# Editing a nanobody against a bacterial DUF2185 domain-containing protein

Target: MIEPWPFLDPRNVAVFTTQSVLENRAPILMVTHDEDDGSWQFLDGTVPKTEDGRIMGLEEIVSKDHSILELADLPEGWMAYRQTPLSPWKRMKHGSSNYEE

Starting nanobody, numbered sequentially: QVQLQESGGGLVQAGGSLRLSCAASGNISLLSKMGWYRQAPGKEREFVAAIWRDGYTVYADSVKGRFTISRDNAKNTVYLQMNSLKPEDTAVYYCASALGRYWGQGTQVTVSS

Here is the predicted structure of the unmutated complex.
């Protein structure tokens, strides 16, 4: 059980990920907190294929990678990325027209 | 705020089909991702299917090939076509938006053998 729970979202809220992340074949390298509805995505940094999308619980994804706890305050409309699981998270606005550090 | 109203549940024989509908209203941005979850007695709630406003879909492995999610964006309505139903599909089905941040009241689906 992860304590304290720093997300505003409940432990069991559904989040989007990929089959490869779910099966521990790829690391989590990109996280988005969607502007439209506040939902979360946890990705390996590649564009998910049509059949690759999966839904799991937020606490389940955090249990796979505790570094996700650092992102509990990531604002809606932002993303975080890192080059490797050992790299620090770098945050930017989630938009195609602008890049910020 | 959103309001989600399910309909179309009922009793159906194994191998049969049923179509669920969910009429949605309220803040349109919160309807970007809509979907269905289900809960059988004594079990945890389980993801069934979701659909994005642009048509991207995700299905639980247990329903792939048998269930189809679709939406009519002009009506803010989401549908779940359930084919080849099994007794194991018996549950209360909940419409949801924002990957389960908002819920409807649920509709009962019962599949008899």

All structures and outcomes here were predicted by a model, and none was confirmed by experiment.

## CDR2 and CDR3

Step 1 changed the binder's tyrosine 56 to isoleucine in CDR2, where the ring had rested against target Phe16 and Thr50. Computed binding went down sharply. The model could not place the variant with confidence; a short, branched side chain probably could not cover the same surface.

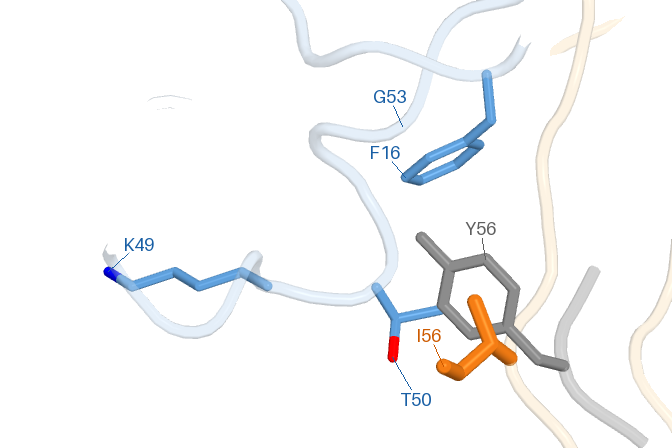
Tyrosine 56 (gray) to isoleucine (orange), with target Phe16, Lys49, Thr50 and Gly53 in blue. Here and below, any dashes link polar atoms that lie close in one sampled model; some don't hold up in repeat predictions, and the text doesn't count them.

Step 2 changed arginine 101 to lysine in CDR3. The arginine had formed a salt bridge with target Asp9 and hydrogen bonds to the target backbone at Asp37 and Gly38. Computed binding held about level, and the baseline stayed. Lysine kept the Asp9 and Gly38 bonds and touched target Val13, suggesting that another long cation could serve.

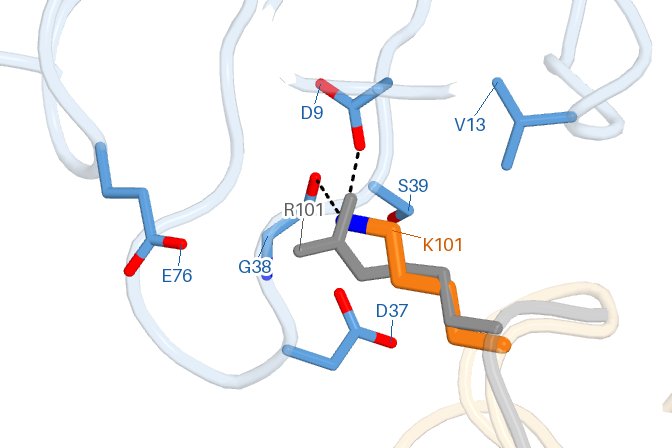
Arginine 101 to lysine, with target Asp9, Val13, Asp37 and Gly38.

Step 3 changed tyrosine 56 to methionine, removing the ring beside target Phe16 and Thr50. The variant was less likely to bind, by the model. Methionine reached Phe16 but lost Thr50, so a flexible chain seemed only a partial substitute.

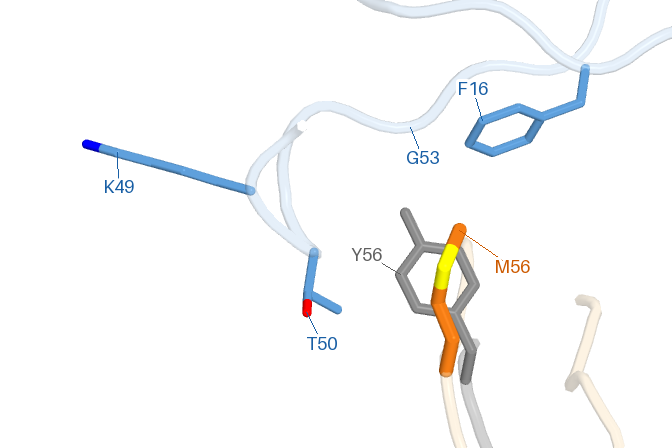
Tyrosine 56 to methionine, with target Phe16 and Thr50.

## The loops around target Asp37 and Phe16

Step 4 changed leucine 30 to arginine in CDR1, where leucine had lain against target Asp37. The edit was expected to hurt. Arginine kept that contact and formed a salt bridge with target Glu76, but binder Ser29 lost its hydrogen bond to the target's Asp36 backbone. The new charge pair may not have repaid the rearrangement around it.

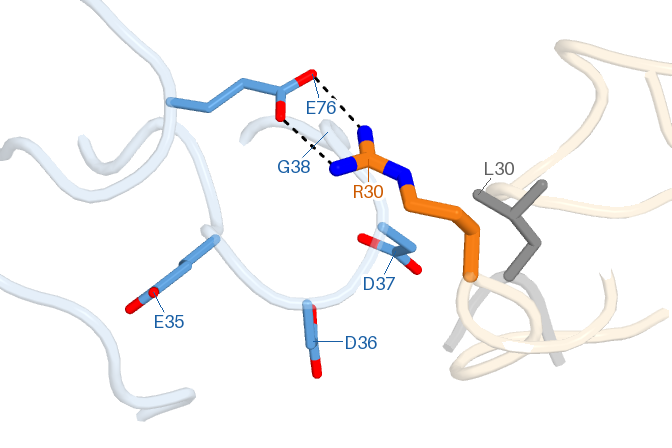
Leucine 30 to arginine, with target Asp36, Asp37 and Glu76.

Step 5 changed arginine 101 to isoleucine, replacing the partner of target Asp9, Asp37 and Gly38. By the model, this variant was far less likely to bind. No reliable complex emerged, plausibly because isoleucine's side chain offers neither charge nor hydrogen bond donors.

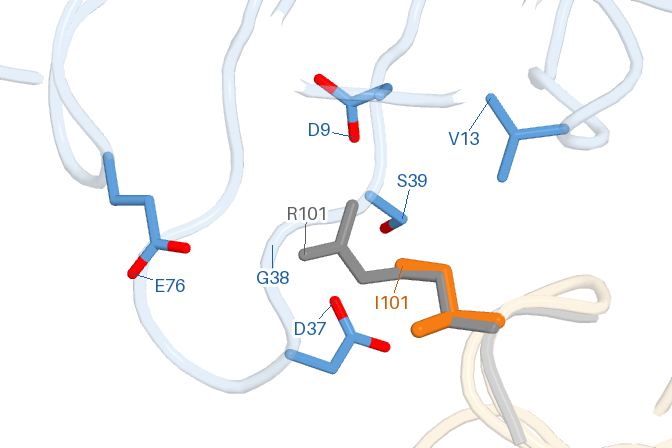
Arginine 101 to isoleucine, with target Asp9, Asp37 and Gly38.

Step 6 changed valine 58 to phenylalanine in CDR2, where valine had touched target Phe16 and Arg54. Computed binding went down. The ring met target Phe16, Thr50 and Gly53, while binder Tyr56 lost target Phe16 and binder Leu99 lost target Ile55. The added bulk appeared to displace existing packing.

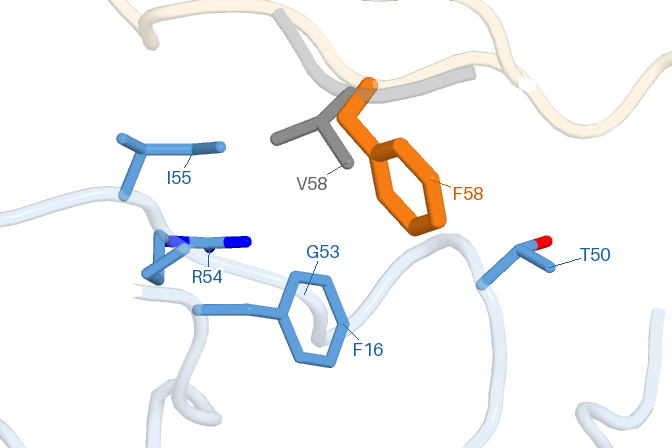
Valine 58 to phenylalanine, with target Phe16, Thr50, Gly53 and Arg54.

Step 7 changed serine 29 to lysine in CDR1. Serine had touched target Asp36 and hydrogen bonded to its backbone. Computed binding went up, and Lys29 entered the baseline. Lysine lay against Asp36 without the hydrogen bond. A positive charge may have suited this acidic loop, although no salt bridge appeared.

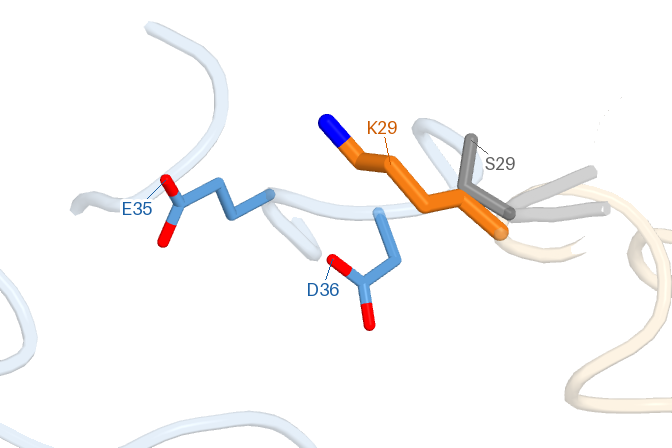
Serine 29 to lysine, with target Glu35 and Asp36.

## Target Asp9 and the Ala14 to Phe16 strand

Step 8 changed arginine 101 to histidine. In the new baseline, arginine had paired with target Asp9, touched Val13 and bonded to the Gly38 backbone. The edit was expected to hurt greatly. The model found no dependable arrangement; histidine, shorter and mostly neutral, probably could not maintain the salt bridge.

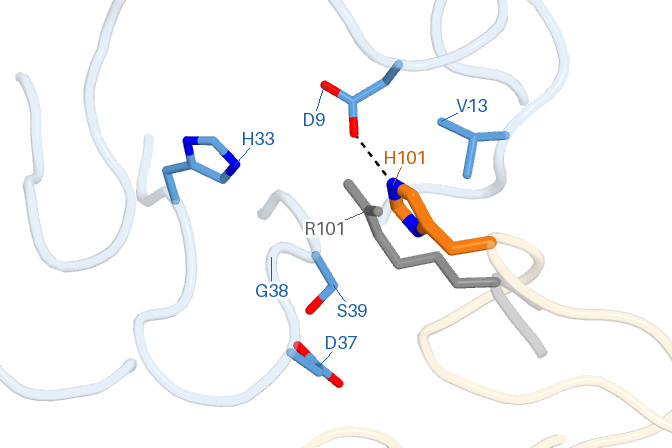
Arginine 101 to histidine, with target Asp9, Val13 and Gly38.

Step 9 changed leucine 99 to phenylalanine in CDR3, where leucine had nestled among target Ala14, Val15, Ser39 and Ile55. Computed binding fell steeply. The ring traded Val15 for target Phe16 and kept the others. Since phenylalanine is also hydrophobic, the likely problem was its size and flat shape.

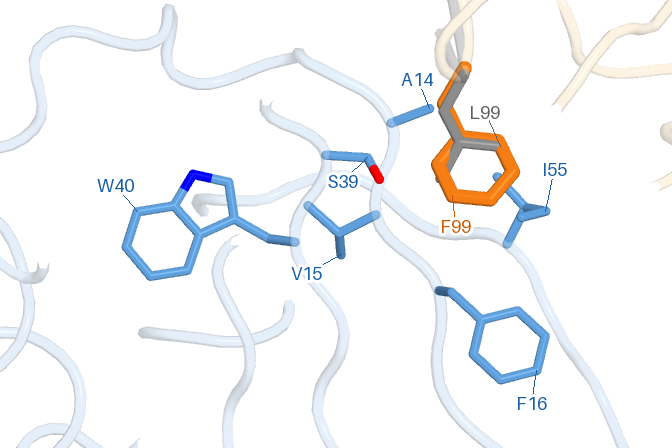
Leucine 99 to phenylalanine, with target Ala14, Val15, Phe16, Ser39 and Ile55.

Step 10 changed tyrosine 56 to methionine with Lys29 present, the tyrosine still contacting target Phe16 and Thr50. The variant was much less likely to bind, by the model. Again only Phe16 remained, and the contacts did not explain why the penalty exceeded that of step 3.

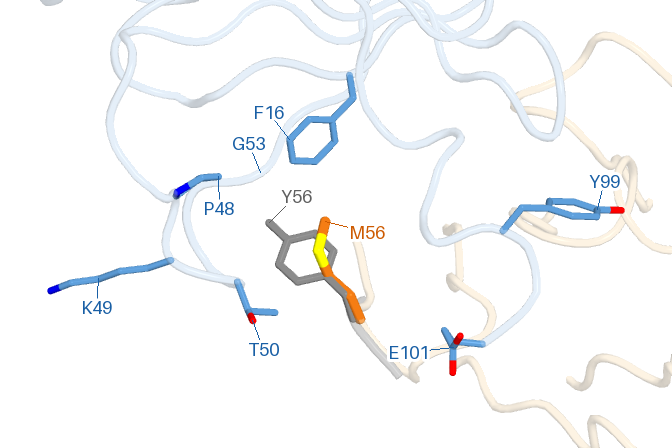
Tyrosine 56 to methionine, with target Phe16, Lys49, Thr50 and Gly53.

Step 11 changed leucine 99 to valine, shortening the side chain that had met target Ala14, Val15, Ser39 and Ile55. Computed binding dropped a long way, and the binder's placement became uncertain. Together with step 9, this suggested a site closely matched to leucine.

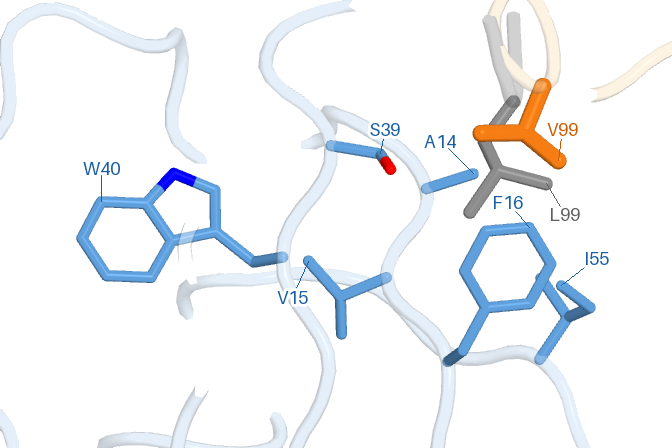
Leucine 99 to valine, with target Ala14, Val15, Ser39 and Ile55.

## CDR1 and the target's acidic loop

Step 12 changed serine 32 to asparagine in CDR1, where serine had only grazed target Asp37. The variant was more likely to bind, by the model, and Asn32 joined Lys29 in the baseline. Asparagine itself just brushed target Tyr99. Elsewhere, binder Tyr37 met target Ala14 and binder Tyr56 gained hydrogen bonds to the target backbone at Thr50 and Gly53, while binder Lys64 lost its bond to target Glu51. The benefit was perhaps indirect, through a shift in how the nanobody sat.

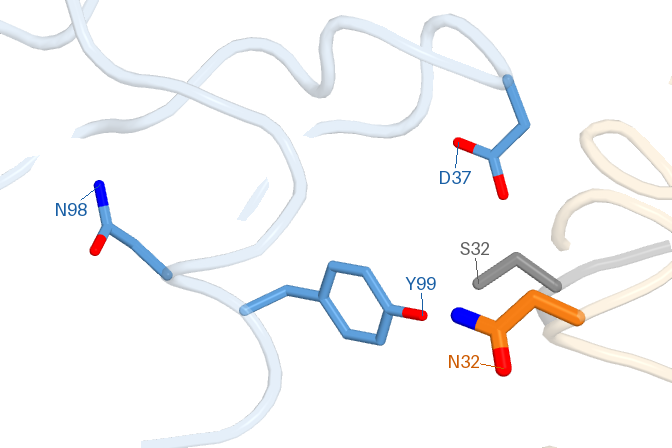
Serine 32 to asparagine, with target Asp37, Asn98 and Tyr99.

Step 13 changed lysine 33 to arginine in CDR1, where lysine had formed salt bridges with target Asp34 and Asp37. Computed binding was essentially unchanged, and Lys33 stayed. Arginine preserved those bridges, suggesting that charge mattered more than the group carrying it.

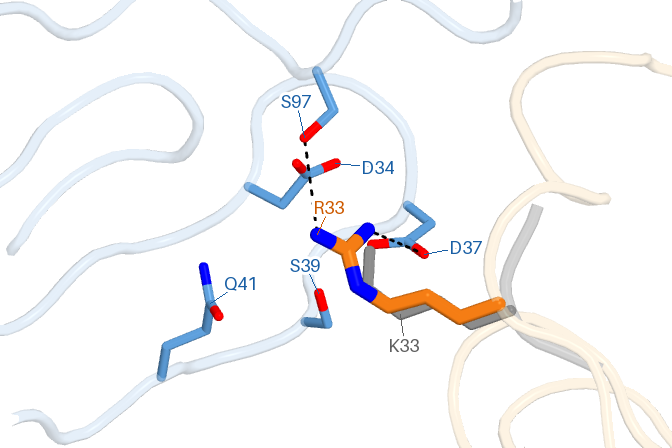
Lysine 33 to arginine, with target Asp34, Asp37 and Ser39.

Step 14 changed leucine 30 to tyrosine at the contact with target Asp37. The edit was expected to hurt badly. Tyrosine still touched Asp37 and binder Lys33 gained a salt bridge with target Asp36, but binder Tyr56 lost its bond to target Gly53. As with arginine here, a larger, more polar residue may have disturbed the fit, though the contacts hardly explained so large a drop.

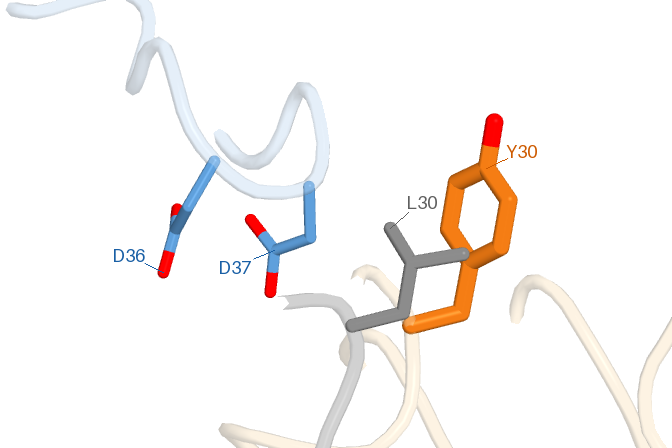
Leucine 30 to tyrosine, with target Asp36 and Asp37.

## Contacts with the target backbone

Step 15 changed tyrosine 56 to methionine in the baseline carrying Asn32. Here tyrosine had pressed against target Phe16 and Thr50 and bonded to the Thr50 and Gly53 backbone. Computed binding went down. Methionine retained only Phe16, probably because it lacked both the broad ring and the hydroxyl.

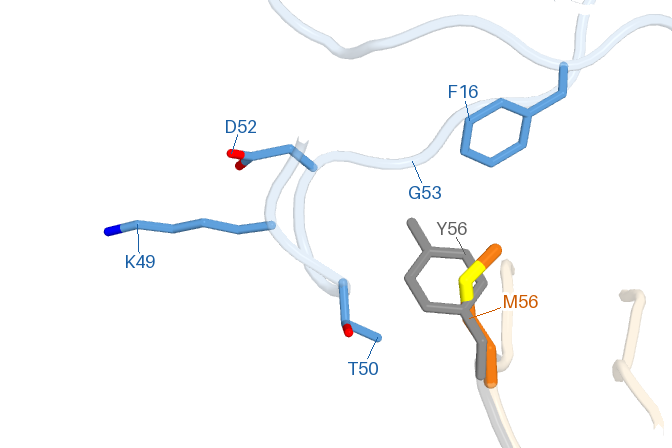
Tyrosine 56 to methionine, with target Phe16, Thr50 and Gly53.

Step 16 changed arginine 101 to glycine, removing the side chain that had engaged target Asp9 and the Asp37 and Gly38 backbone. The variant was far less likely to bind, by the model. It could not be positioned reliably, which again pointed to a need for a long, positive side chain.

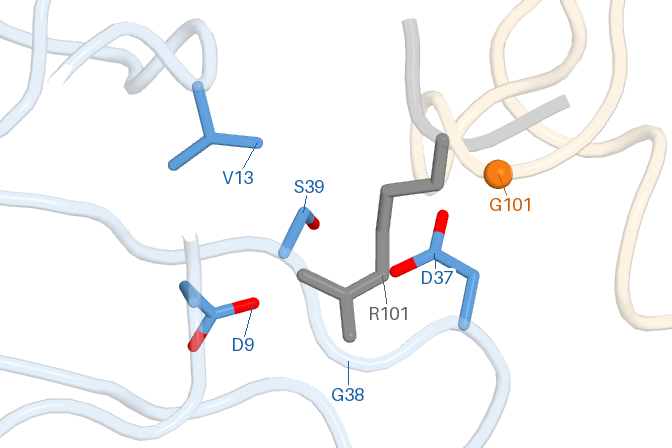
Arginine 101 to glycine, laid onto the earlier design's pose, with target Asp9, Asp37 and Gly38.

## The whole interface

The best design carried serine 29 to lysine and serine 32 to asparagine. By the model, it was more likely to bind than the starting nanobody, and its interface was predicted with moderate confidence.

Final nanobody: QVQLQESGGGLVQAGGSLRLSCAASGNIKLLNKMGWYRQAPGKEREFVAAIWRDGYTVYADSVKGRFTISRDNAKNTVYLQMNSLKPEDTAVYYCASALGRYWGQGTQVTVSS

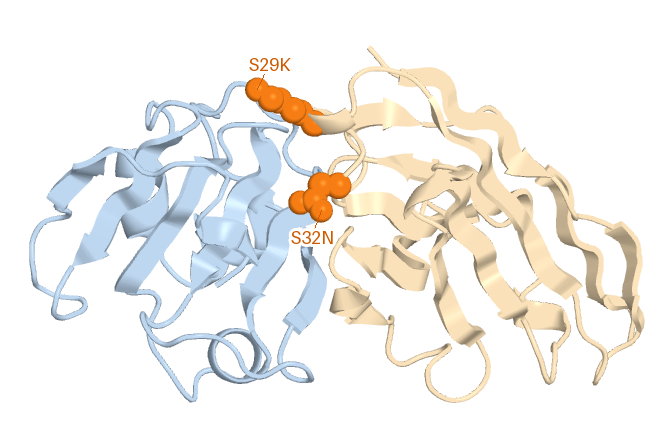
The final complex, with the target pale blue, the binder pale orange and side chains that differ from the start as orange spheres.

The predictions favored long, positive side chains facing the target's aspartates: binder position 101 at Asp9, and position 33 at Asp34 and Asp37. Lysine and arginine served about equally at both. For packing, they favored binder Leu99 among target Ala14, Val15, Ser39 and Ile55, and binder Tyr56 against target Phe16, able to hydrogen bond to the nearby backbone. In CDR1, they preferred Lys29 beside target Asp36 and Asn32 at the rim.

The predictions argued against short or neutral residues at binder position 101, resizing Leu99, replacing Tyr56 with a nonaromatic side chain, and enlarging Leu30 or Val58. New contacts alone were a poor guide, since even added salt bridges accompanied lower computed binding.